# Shaping a helical minibinder for a bacterial acetyltransferase

Our starting design is a 69-residue minibinder that lays two helices against its target, the [ribosomal protein bS18]-alanine N-acetyltransferase from Pseudomonadota. Every structure and outcome we discuss is a computed prediction, untested by experiment.

Here is the target: MSIVIRALDASALPQVAAGAAQTFRHPWSASAFADSLNSGHCLLGIEVDQQLAGHALFSQVLDEAELQTIAIYPQWQRRGLARQLLQQGIAQLRQQGVVRLLLEVRAGNQAAIPLYESLGFVLDGRRKGYYPAEEGEGVEDALLMSLML

And here is the starting binder: DDDEELAEVEAQLAEVNALMREMKRKYRYYLKKKNGEEAISYALLAKAIYRKYLRLRRIRRRVLRRMRR

A model of the two together, with the target as the first chain:
């Protein structure tokens, strides 16, 4: 089993959008991913045996960055791939001189929050009603977290 | 120096404002075409760009405060 983390370009976007659609109720479309890439955001992919297993999208403004979205597709979950993908992204941002990485996460995301905390992210705040609910109608709060690099 | 940092921040603010206008135009376009999936995607992207804008505004305030000294 080989694991490769690499930057993705526009040719990967159909697979990225398909993976996002398997993972989220409100996925970004391929067109929205393309516009994000054209604005200079960085899209990393994690591949297992040459199959795209997940992605992470980072934006950067001067010495700060934000994790915009991260997904490990359902068949690849619970294998530590999200941690590996984030560790590589953090290492690259640190090398580029980024001093702070920000993210927003659903308050009820019981899988992601412990992962972020284990990587050193700390809670900065909470925004009420920020996300559409994952099931049914309604909204869910966002937690704002940051990592000093 | 502070003058160079301010110029860079202002340039990036102009770029982000243009991006926000374009993402909002695409949102309205897909809403008019009754393509809810694309419209939601562009609403999410517009929110991401707006967070960039807010970070740039904060950095600009920091630079301007230093320059007043």
């Amino acid at each position: 089993m080989s694991i490769v983390i690499r930057a993705l370009d526009a040719s990967a976007l159909p697979q990225v959008a398909a993976g996002a659609a398997q993972t989220f109720r409100h996925p970004w479309s391929a067109s929205a991913f393309a516009d994000s890439l054209n604005s200079g955001h960085c899209l990393l992919g994690i591949e297992v045996d040459q199959q795209l297993a997940g992605h992470a999208l980072f934006s950067q403004v001067l010495d700060e960055a934000e994790l915009q979205t991260i997904a490990i597709y359902p068949q690849w979950q619970r294998r530590g791939l999200a941690r590996q993908l984030l560790q590589q992204g953090i290492a690259q941002l640190r090398q580029q001189g980024v001093v702070r990485l920000l993210l927003e996460v659903r308050a009820g995301n019981q899988a992601a929050i412990p992962l972020y905390e284990s990587l050193g992210f700390v809670l900065d705040g909470r925004r009420k009603g920020y996300y559409p609910a994952e099931e049914g109608e309604g909204v869910e709060d966002a937690l704002l977290m940051s990592l000093m690099l | 120096d502070d003058d160079e940092e301010l110029a860079e921040v202002e340039a990036q603010l102009a770029e982000v404002n243009a991006l926000m206008r374009e993402m909002k135009r695409k949102y309205r376009y897909y809403l008019k075409k009754k393509n809810g999936e694309e419209a939601i995607s562009y609403a999410l992207l517009a929110k991401a760009i707006y967070r960039k804008y807010l970070r740039l505004r904060r950095i600009r305030r920091r630079v301007l405060r230093r320059m007043r000294r």

Helix 2 supplies most of the interface. At one end, binder E38, S41, Y42, L44 and L45 cover the target's stretch from H26 to S36. Further along, binder R51 and R55 form salt bridges with target E66, while binder K52, L56 and I59 lean on the target's V61 and L62 patch.

Helix 1 runs alongside, setting its E8 against target L62, its L19 against target S39, and its M23 and K26 against target D35.

Each candidate adds mutations to the best binder so far, which we call the template.

## 1. V9F+I40L+Y42W

With V9F+I40L+Y42W on the binder, predicted binding is far below the template's. Binder V9 and I40 only graze the target, but Y42 hydrogen-bonds to target D35 and the backbone of S31. Tryptophan is larger and lacks that hydroxyl, making it a plausible culprit, although we have no reliable pose to inspect. The template stays.

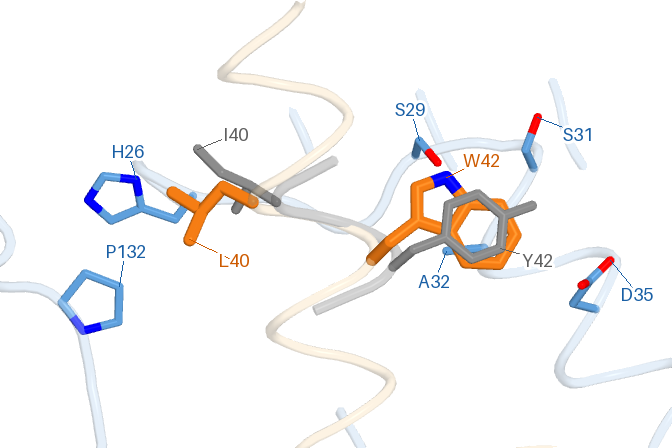
Binder Y42W and I40L near target H26, S31, A32 and D35, with old side chains gray, new ones orange and target residues blue. In every panel, a dashed line is a polar contact in that particular model; the text follows the consensus of the predictions, so the two can differ.

## 2. L44F+L45F

Provided L44F+L45F is present, the binder's hold is expected to loosen. Binder L44 and L45 both rest against target W28. In the candidate, F44 trades that contact for target P132, while F45 keeps it but exchanges target A32 for D35. Some contacts appear elsewhere, and binder R51 loses its hydrogen bond to target Q68. The leucine pair seems to fit better than two rigid rings, and we keep it.

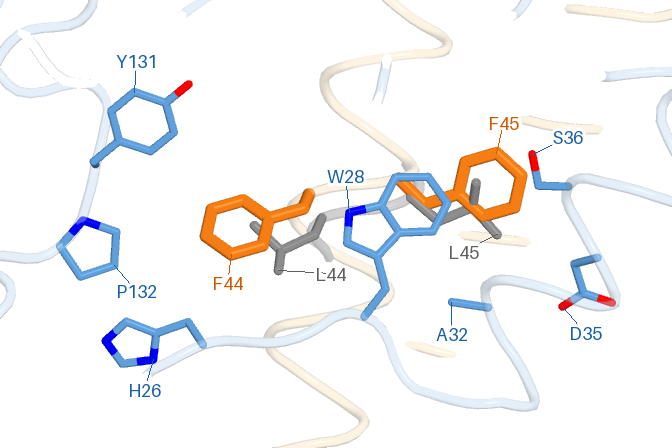
Binder L44F and L45F beside target H26, W28, D35 and P132.

## 3. E4D+E38G

In silico, the E4D+E38G candidate's affinity declines steeply. Binder E4 has no lasting partner, whereas E38 hydrogen-bonds to target S29. Glycine cannot make that side-chain bond, and its flexibility may also fray helix 2. That is inference, since the candidate cannot be placed with confidence. Neither mutation goes forward.

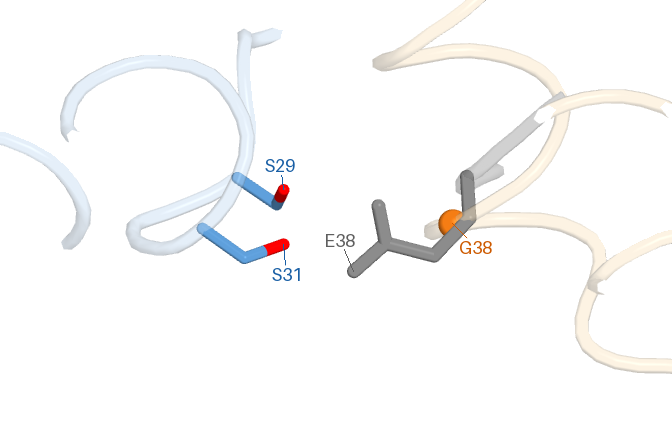
Binder E38G next to target S29 and S31.

## 4. K26Y+Y42Q

What K26Y+Y42Q does to predicted binding is weaken it greatly. Both original residues hold target D35, K26 through a salt bridge and Y42 through its ring and hydroxyl. Removing the charge and the ring together probably undermines that anchor, though no dependable structure emerges to show it. The template stands.

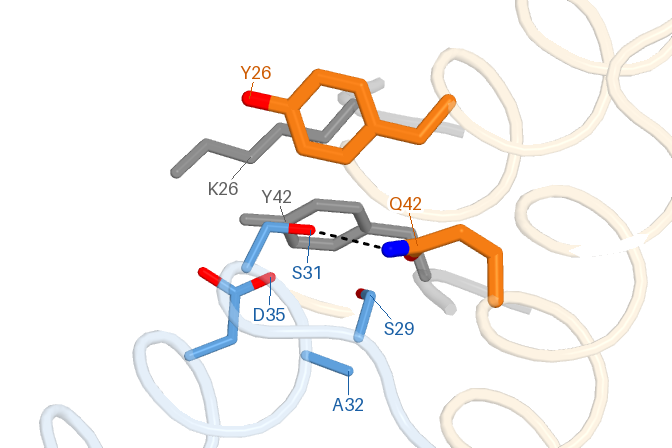
Binder K26Y and Y42Q around target S31, A32 and D35.

## 5. S41V+L44A

Put S41V+L44A on the binder, and computed binding goes sharply down. Binder S41 hydrogen-bonds to the target backbone at P27 and S29, and binder L44 covers target H26 and W28. Valine has no hydroxyl and alanine has little reach, so either could release this loop. The new pose is uncertain, and we discard both.

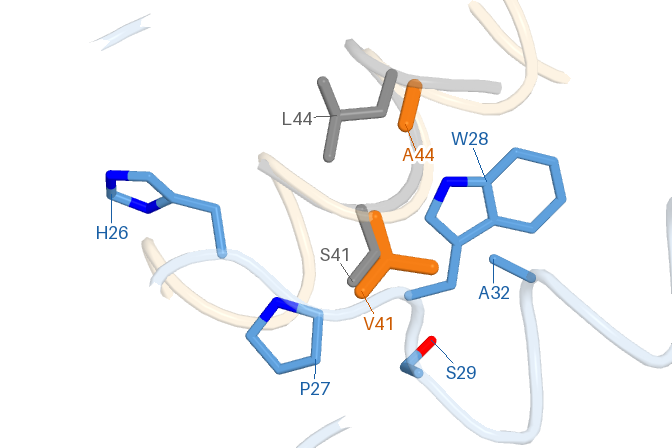
Binder S41V and L44A, laid onto the template's pose, by target H26, P27, W28 and S29.

## 6. M23Y+S41F+L45I

With M23Y+S41F+L45I present, the modelled hold loosens. In the template, binder M23 meets target D35, S41 bonds to the target's loop backbone, and L45 nestles among target W28, A32 and S36. A phenyl ring may crowd the serine's place, but without a trustworthy pose we cannot assign blame. The template is unchanged.

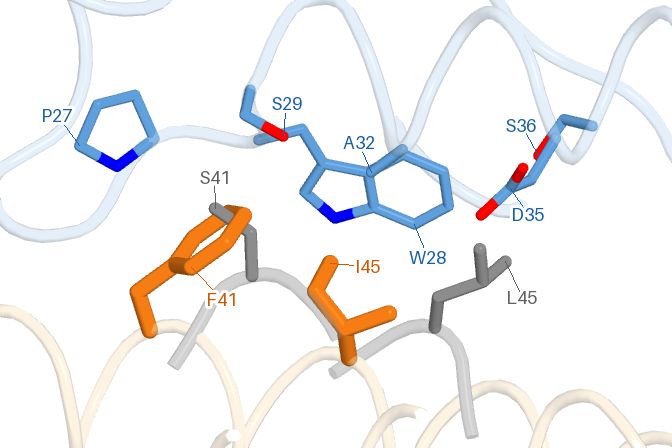
Binder S41F and L45I near target P27, W28, S29 and A32.

## 7. L19D+K47M+R66K

In silico, affinity improves over the template with L19D+K47M+R66K. Where binder L19 simply lies against target S39, D19 makes a hydrogen bond, a natural pairing of carboxylate and hydroxyl. Binder position 47 still only brushes target Y130, and position 66 stays out of steady contact. Binder K52 also settles against target H41 and S59. The new bond is an attractive explanation, though it is not tested alone. This candidate becomes the template.

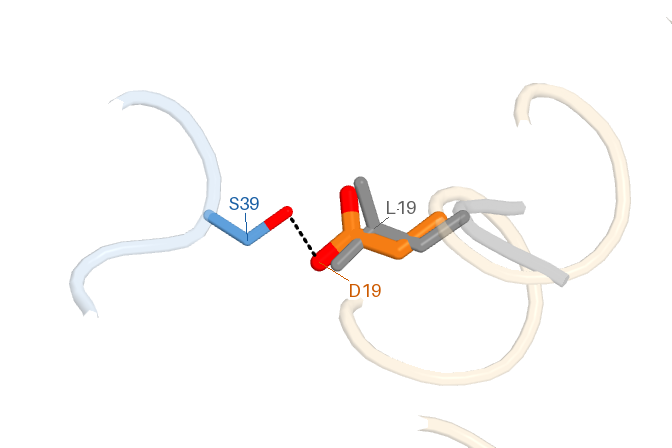
Binder L19D beside target S39.

## 8. M47Q+I59V

What M47Q+I59V does to predicted binding is leave it about as it is. Binder position 47 gives up a faint contact with target Y130, and the shorter V59 still reaches target L62. Little seems to be lost, but with no gain we keep the template.

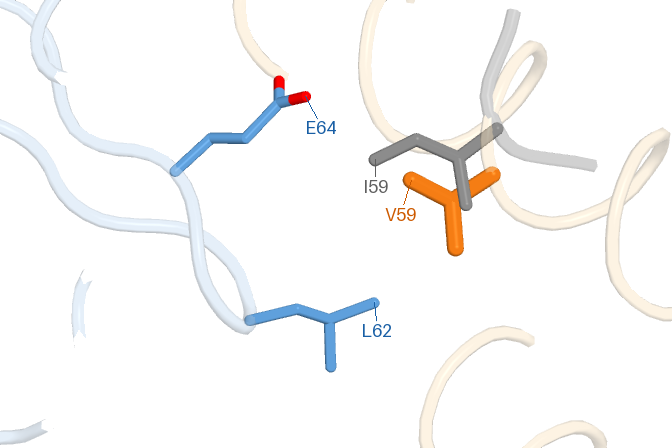
Binder I59V near target L62 and E64.

## 9. D19M+E38P+R55K

With D19M+E38P+R55K on the binder, modelled binding falls a long way. All three original residues make polar contacts: D19 with target S39, E38 with target S29 and S31, and R55 with target S59 and E66. Methionine and proline cannot reproduce those bonds, and lysine lacks arginine's broad bonding head. No convincing pose remains to separate these possibilities, and we drop the set.

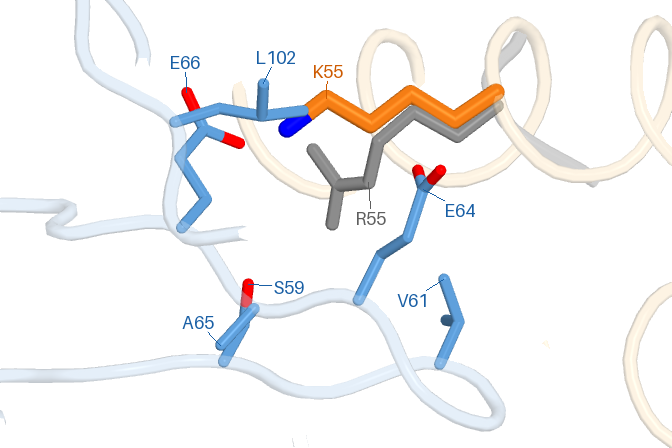
Binder R55K, laid onto the template's pose, among target S59, V61, E66 and L102.

## 10. Q12V+K52Y

Provided Q12V+K52Y is present, the hold is predicted to loosen severely. Binder Q12 touches target L62, while binder K52 hydrogen-bonds to target H41 and lies along S59 and V61. A stiff tyrosine may fit poorly where a flexible lysine threads through, but the candidate's placement is unresolved. We stay with the template.

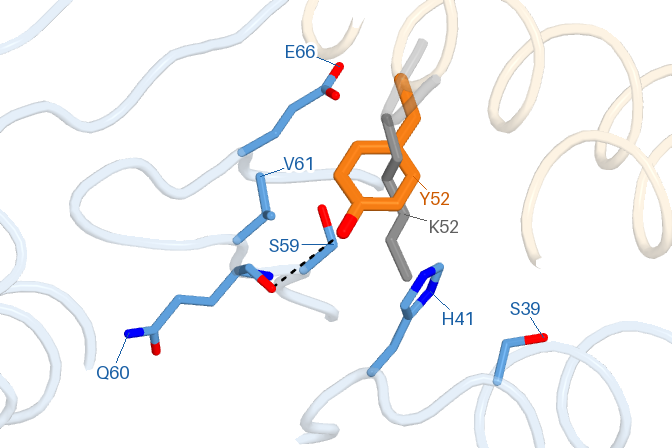
Binder K52Y amid target H41, S59 and V61.

## 11. E38I+R51K+K52R

In silico, the E38I+R51K+K52R candidate's affinity is on par with the template's. Binder I38 gives up hydrogen bonds to target S29 and S31. Binder K51 loses the bond to target Q68 but forms salt bridges with E66 and E104. Binder R52 keeps the bond to target H41 and adds bonding to S39. Gains and losses may cancel, and nothing is carried forward.

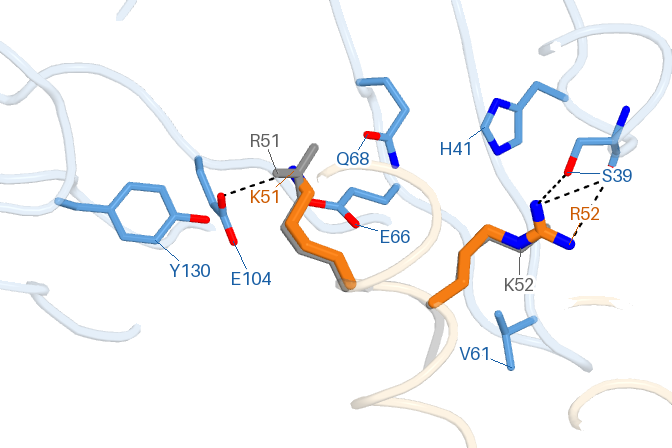
Binder R51K and K52R with target S39, H41, E66 and E104.

## 12. Q12E+R51Y

What Q12E+R51Y does to computed binding is weaken it drastically. The binder adopts a different pose, in which neither new residue has a steady partner. Gone are binder Q12's contact with target L62 and binder R51's links to target E66 and Q68. This acidic region probably needs a positive partner, although the added glutamate could also hurt. We reject the pair.

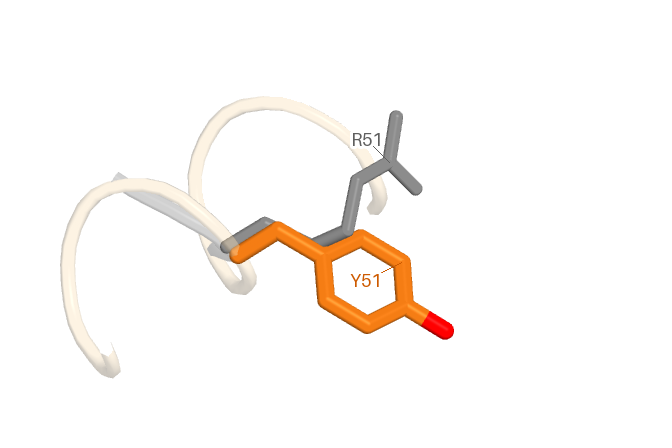
Binder R51Y, with the old binder laid onto the new pose and no target residue near enough to draw.

## 13. L45M+R51K+R55K

Put L45M+R51K+R55K on the binder, and predicted binding drops heavily. These mutations alter the leucine against target W28 and both arginines at target E66, and no reliable pose results. Since candidate 11 tolerates R51K, suspicion leans toward R55K, L45M or the combination. Preserving charge is apparently not enough, and the template remains.

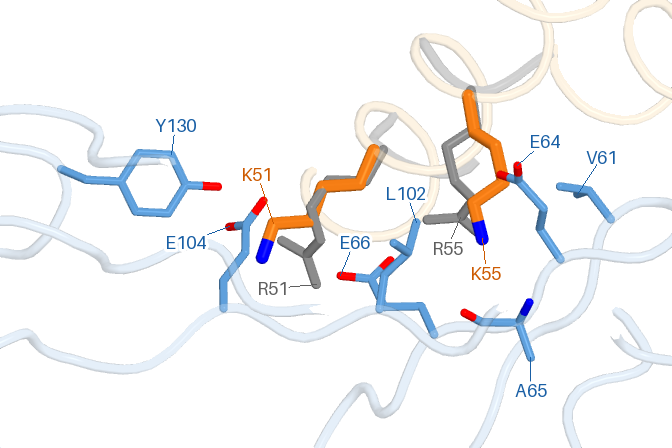
Binder R51K and R55K, laid onto the template's pose, near target E64, E66, L102 and E104.

## 14. Q12D+D19L+L44I

With Q12D+D19L+L44I present, the modelled hold becomes much looser. Binder D12 hardly reaches target L62, and L19 gives back the hydrogen bond to target S39. Binder I44 still meets target W28, but binder S41 loses its snug fit against target W28 and S29, as does binder K52 against target H41. Several small losses may add up, and we keep none of these mutations.

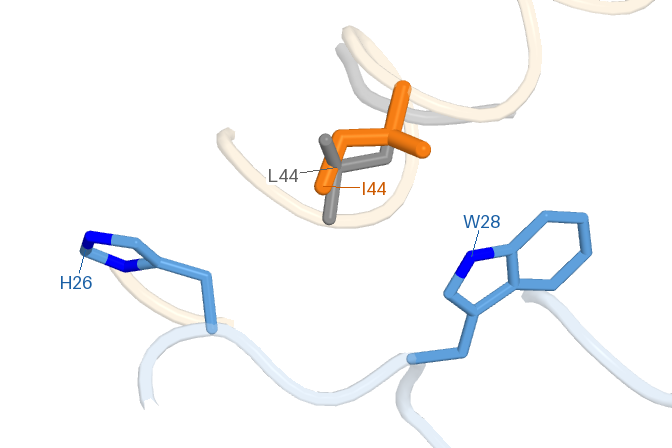
Binder L44I beside target H26 and W28.

## 15. E22Q+L56A

In silico, E22Q+L56A improves affinity over the template. Binder Q22 just skims target D35, so neutralizing the glutamate may ease repulsion between acids. Binder A56 makes less contact with target V61 than leucine does, yet binder I59 now reaches target V61 and E64, and binder V9 meets target L62. Perhaps the smaller side chain lets its neighbors settle closer. Some contacts disappear, including binder R51's bond to target Q68. This is our new template.

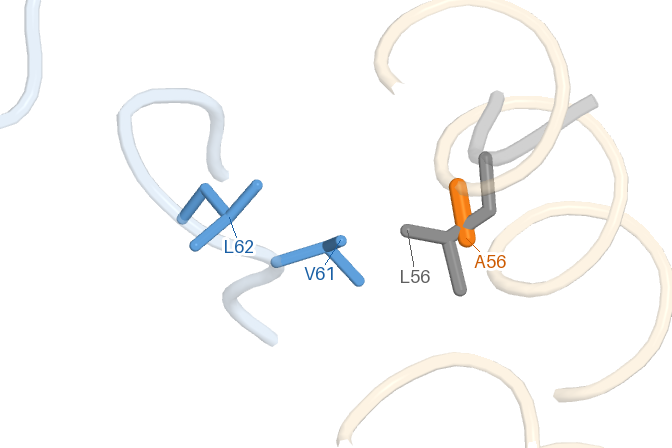
Binder L56A next to target V61 and L62.

## 16. E5K+E38M

What E5K+E38M does to predicted binding is strengthen it. Binder position 5, previously unengaged, now lies against target L62, and M38 replaces hydrogen bonding with simple packing at target S29. Binder Q12 gains bonds to the target backbone at Q60 and L62, while binder S41 loses its bond to target P27. Shedding two negative charges may also suit this acidic site. Both mutations join the template.

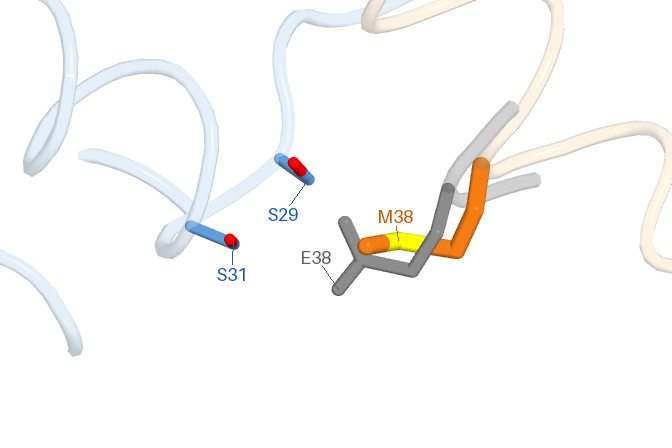
Binder E38M alongside target S29 and S31.

## 17. E8K+K52R+R55K

With E8K+K52R+R55K on the binder, computed binding is far lower. Binder K8 retains contact with target L62, though K5 loses it, and R52 adds bonds to target S39 as in candidate 11. Binder K55 keeps the salt bridge to target E66 but loses arginine's close fit against E66 and L102. That may be the costly part, since candidates 9 and 13 also carry R55K. The template stays.

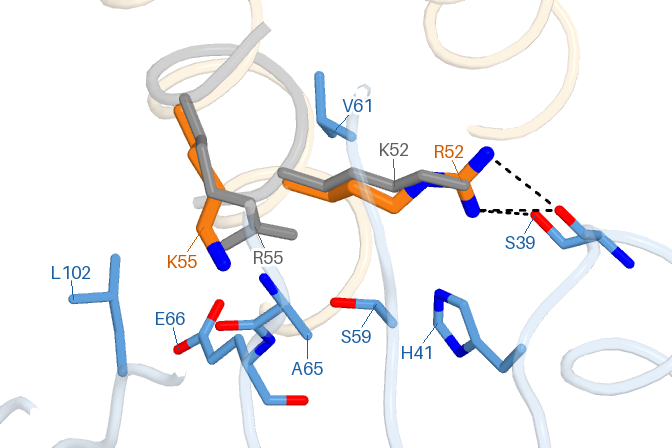
Binder K52R and R55K among target S39, H41, E66 and L102.

## 18. L44I+K52L

Provided L44I+K52L is present, we expect a far looser hold. Binder I44 still touches target H26 and W28. Binder L52 fills the lysine's site but cannot hydrogen-bond to target H41, and binder Q12 loses its bond to target Q60. Losing the charged donor is a likely cause, though L44I also features in candidate 14 and cannot be cleared. Neither is kept.

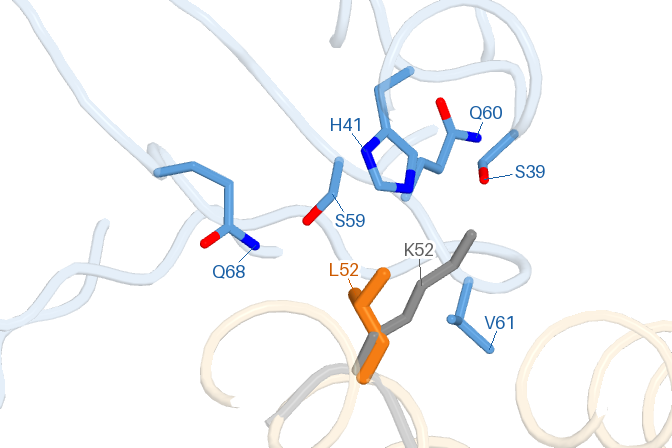
Binder K52L with target H41, S59, Q60 and V61.

## 19. I49L+I59V

In silico, the I49L+I59V candidate's affinity roughly matches the template's. Binder position 49 remains at the fringe near target H41, and V59 preserves the contacts with target V61, L62 and E64. Binder R55 switches its salt bridge from target E66 to E64. These conservative mutations appear tolerated, but the template is retained.

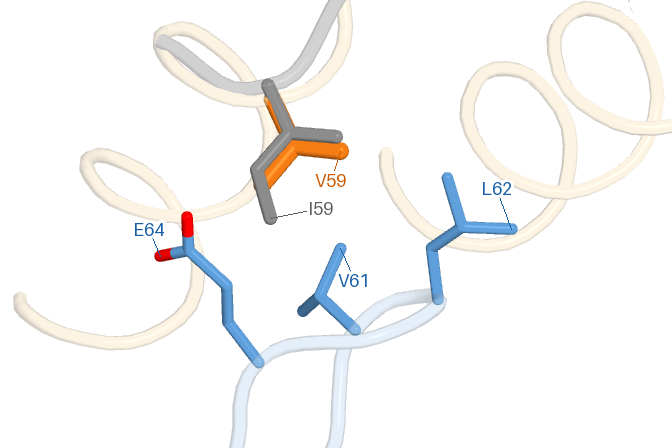
Binder I59V against target V61, L62 and E64.

## The resulting design and what the target wants

The best design is candidate 16, which carries E5K+L19D+E22Q+E38M+K47M+L56A+R66K relative to the start. Its predicted binding is far better, and its interface is modelled with confidence.

Here is its sequence: DDDEKLAEVEAQLAEVNADMRQMKRKYRYYLKKKNGEMAISYALLAMAIYRKYLRARRIRRRVLRKMRR

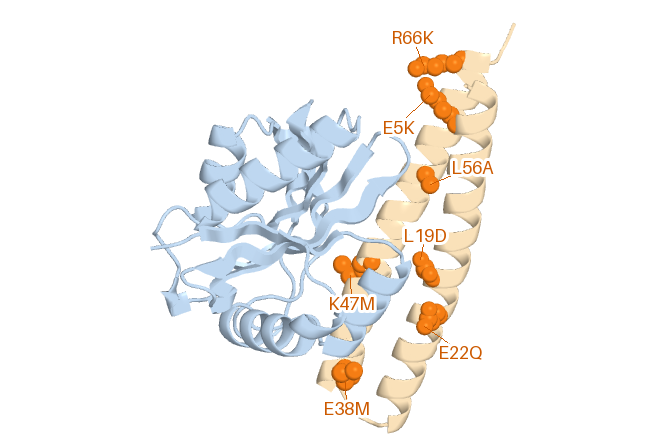
The whole final complex, with the target pale blue, the binder pale orange and side chains that differ from the start as orange spheres.

So what do the predictions favor? Because the mutations come in groups, our reading of each position is an inference.

Around target W28 and D35, they favor a small hydroxyl at binder position 41, tyrosine at 42, leucines at 44 and 45, and lysine at 26. Facing target S39, they favor a hydrogen-bonding aspartate at binder position 19.

Across the target's strands, they favor positive side chains: arginine or lysine at binder position 51 for target E66 and E104, either at position 52 for target H41, and arginine specifically at position 55 for target E66 and L102.

Near target V61 and L62, the preferred binder has glutamine at 12, a small alanine at 56, and isoleucine or valine at 59. It also does without glutamates at 5, 22 and 38.

Finally, the predictions steer us away from bulkier rings at binder positions 41, 42, 44 and 45, helix breakers at 38, uncharged replacements at 51 or 52, and lysine at 55.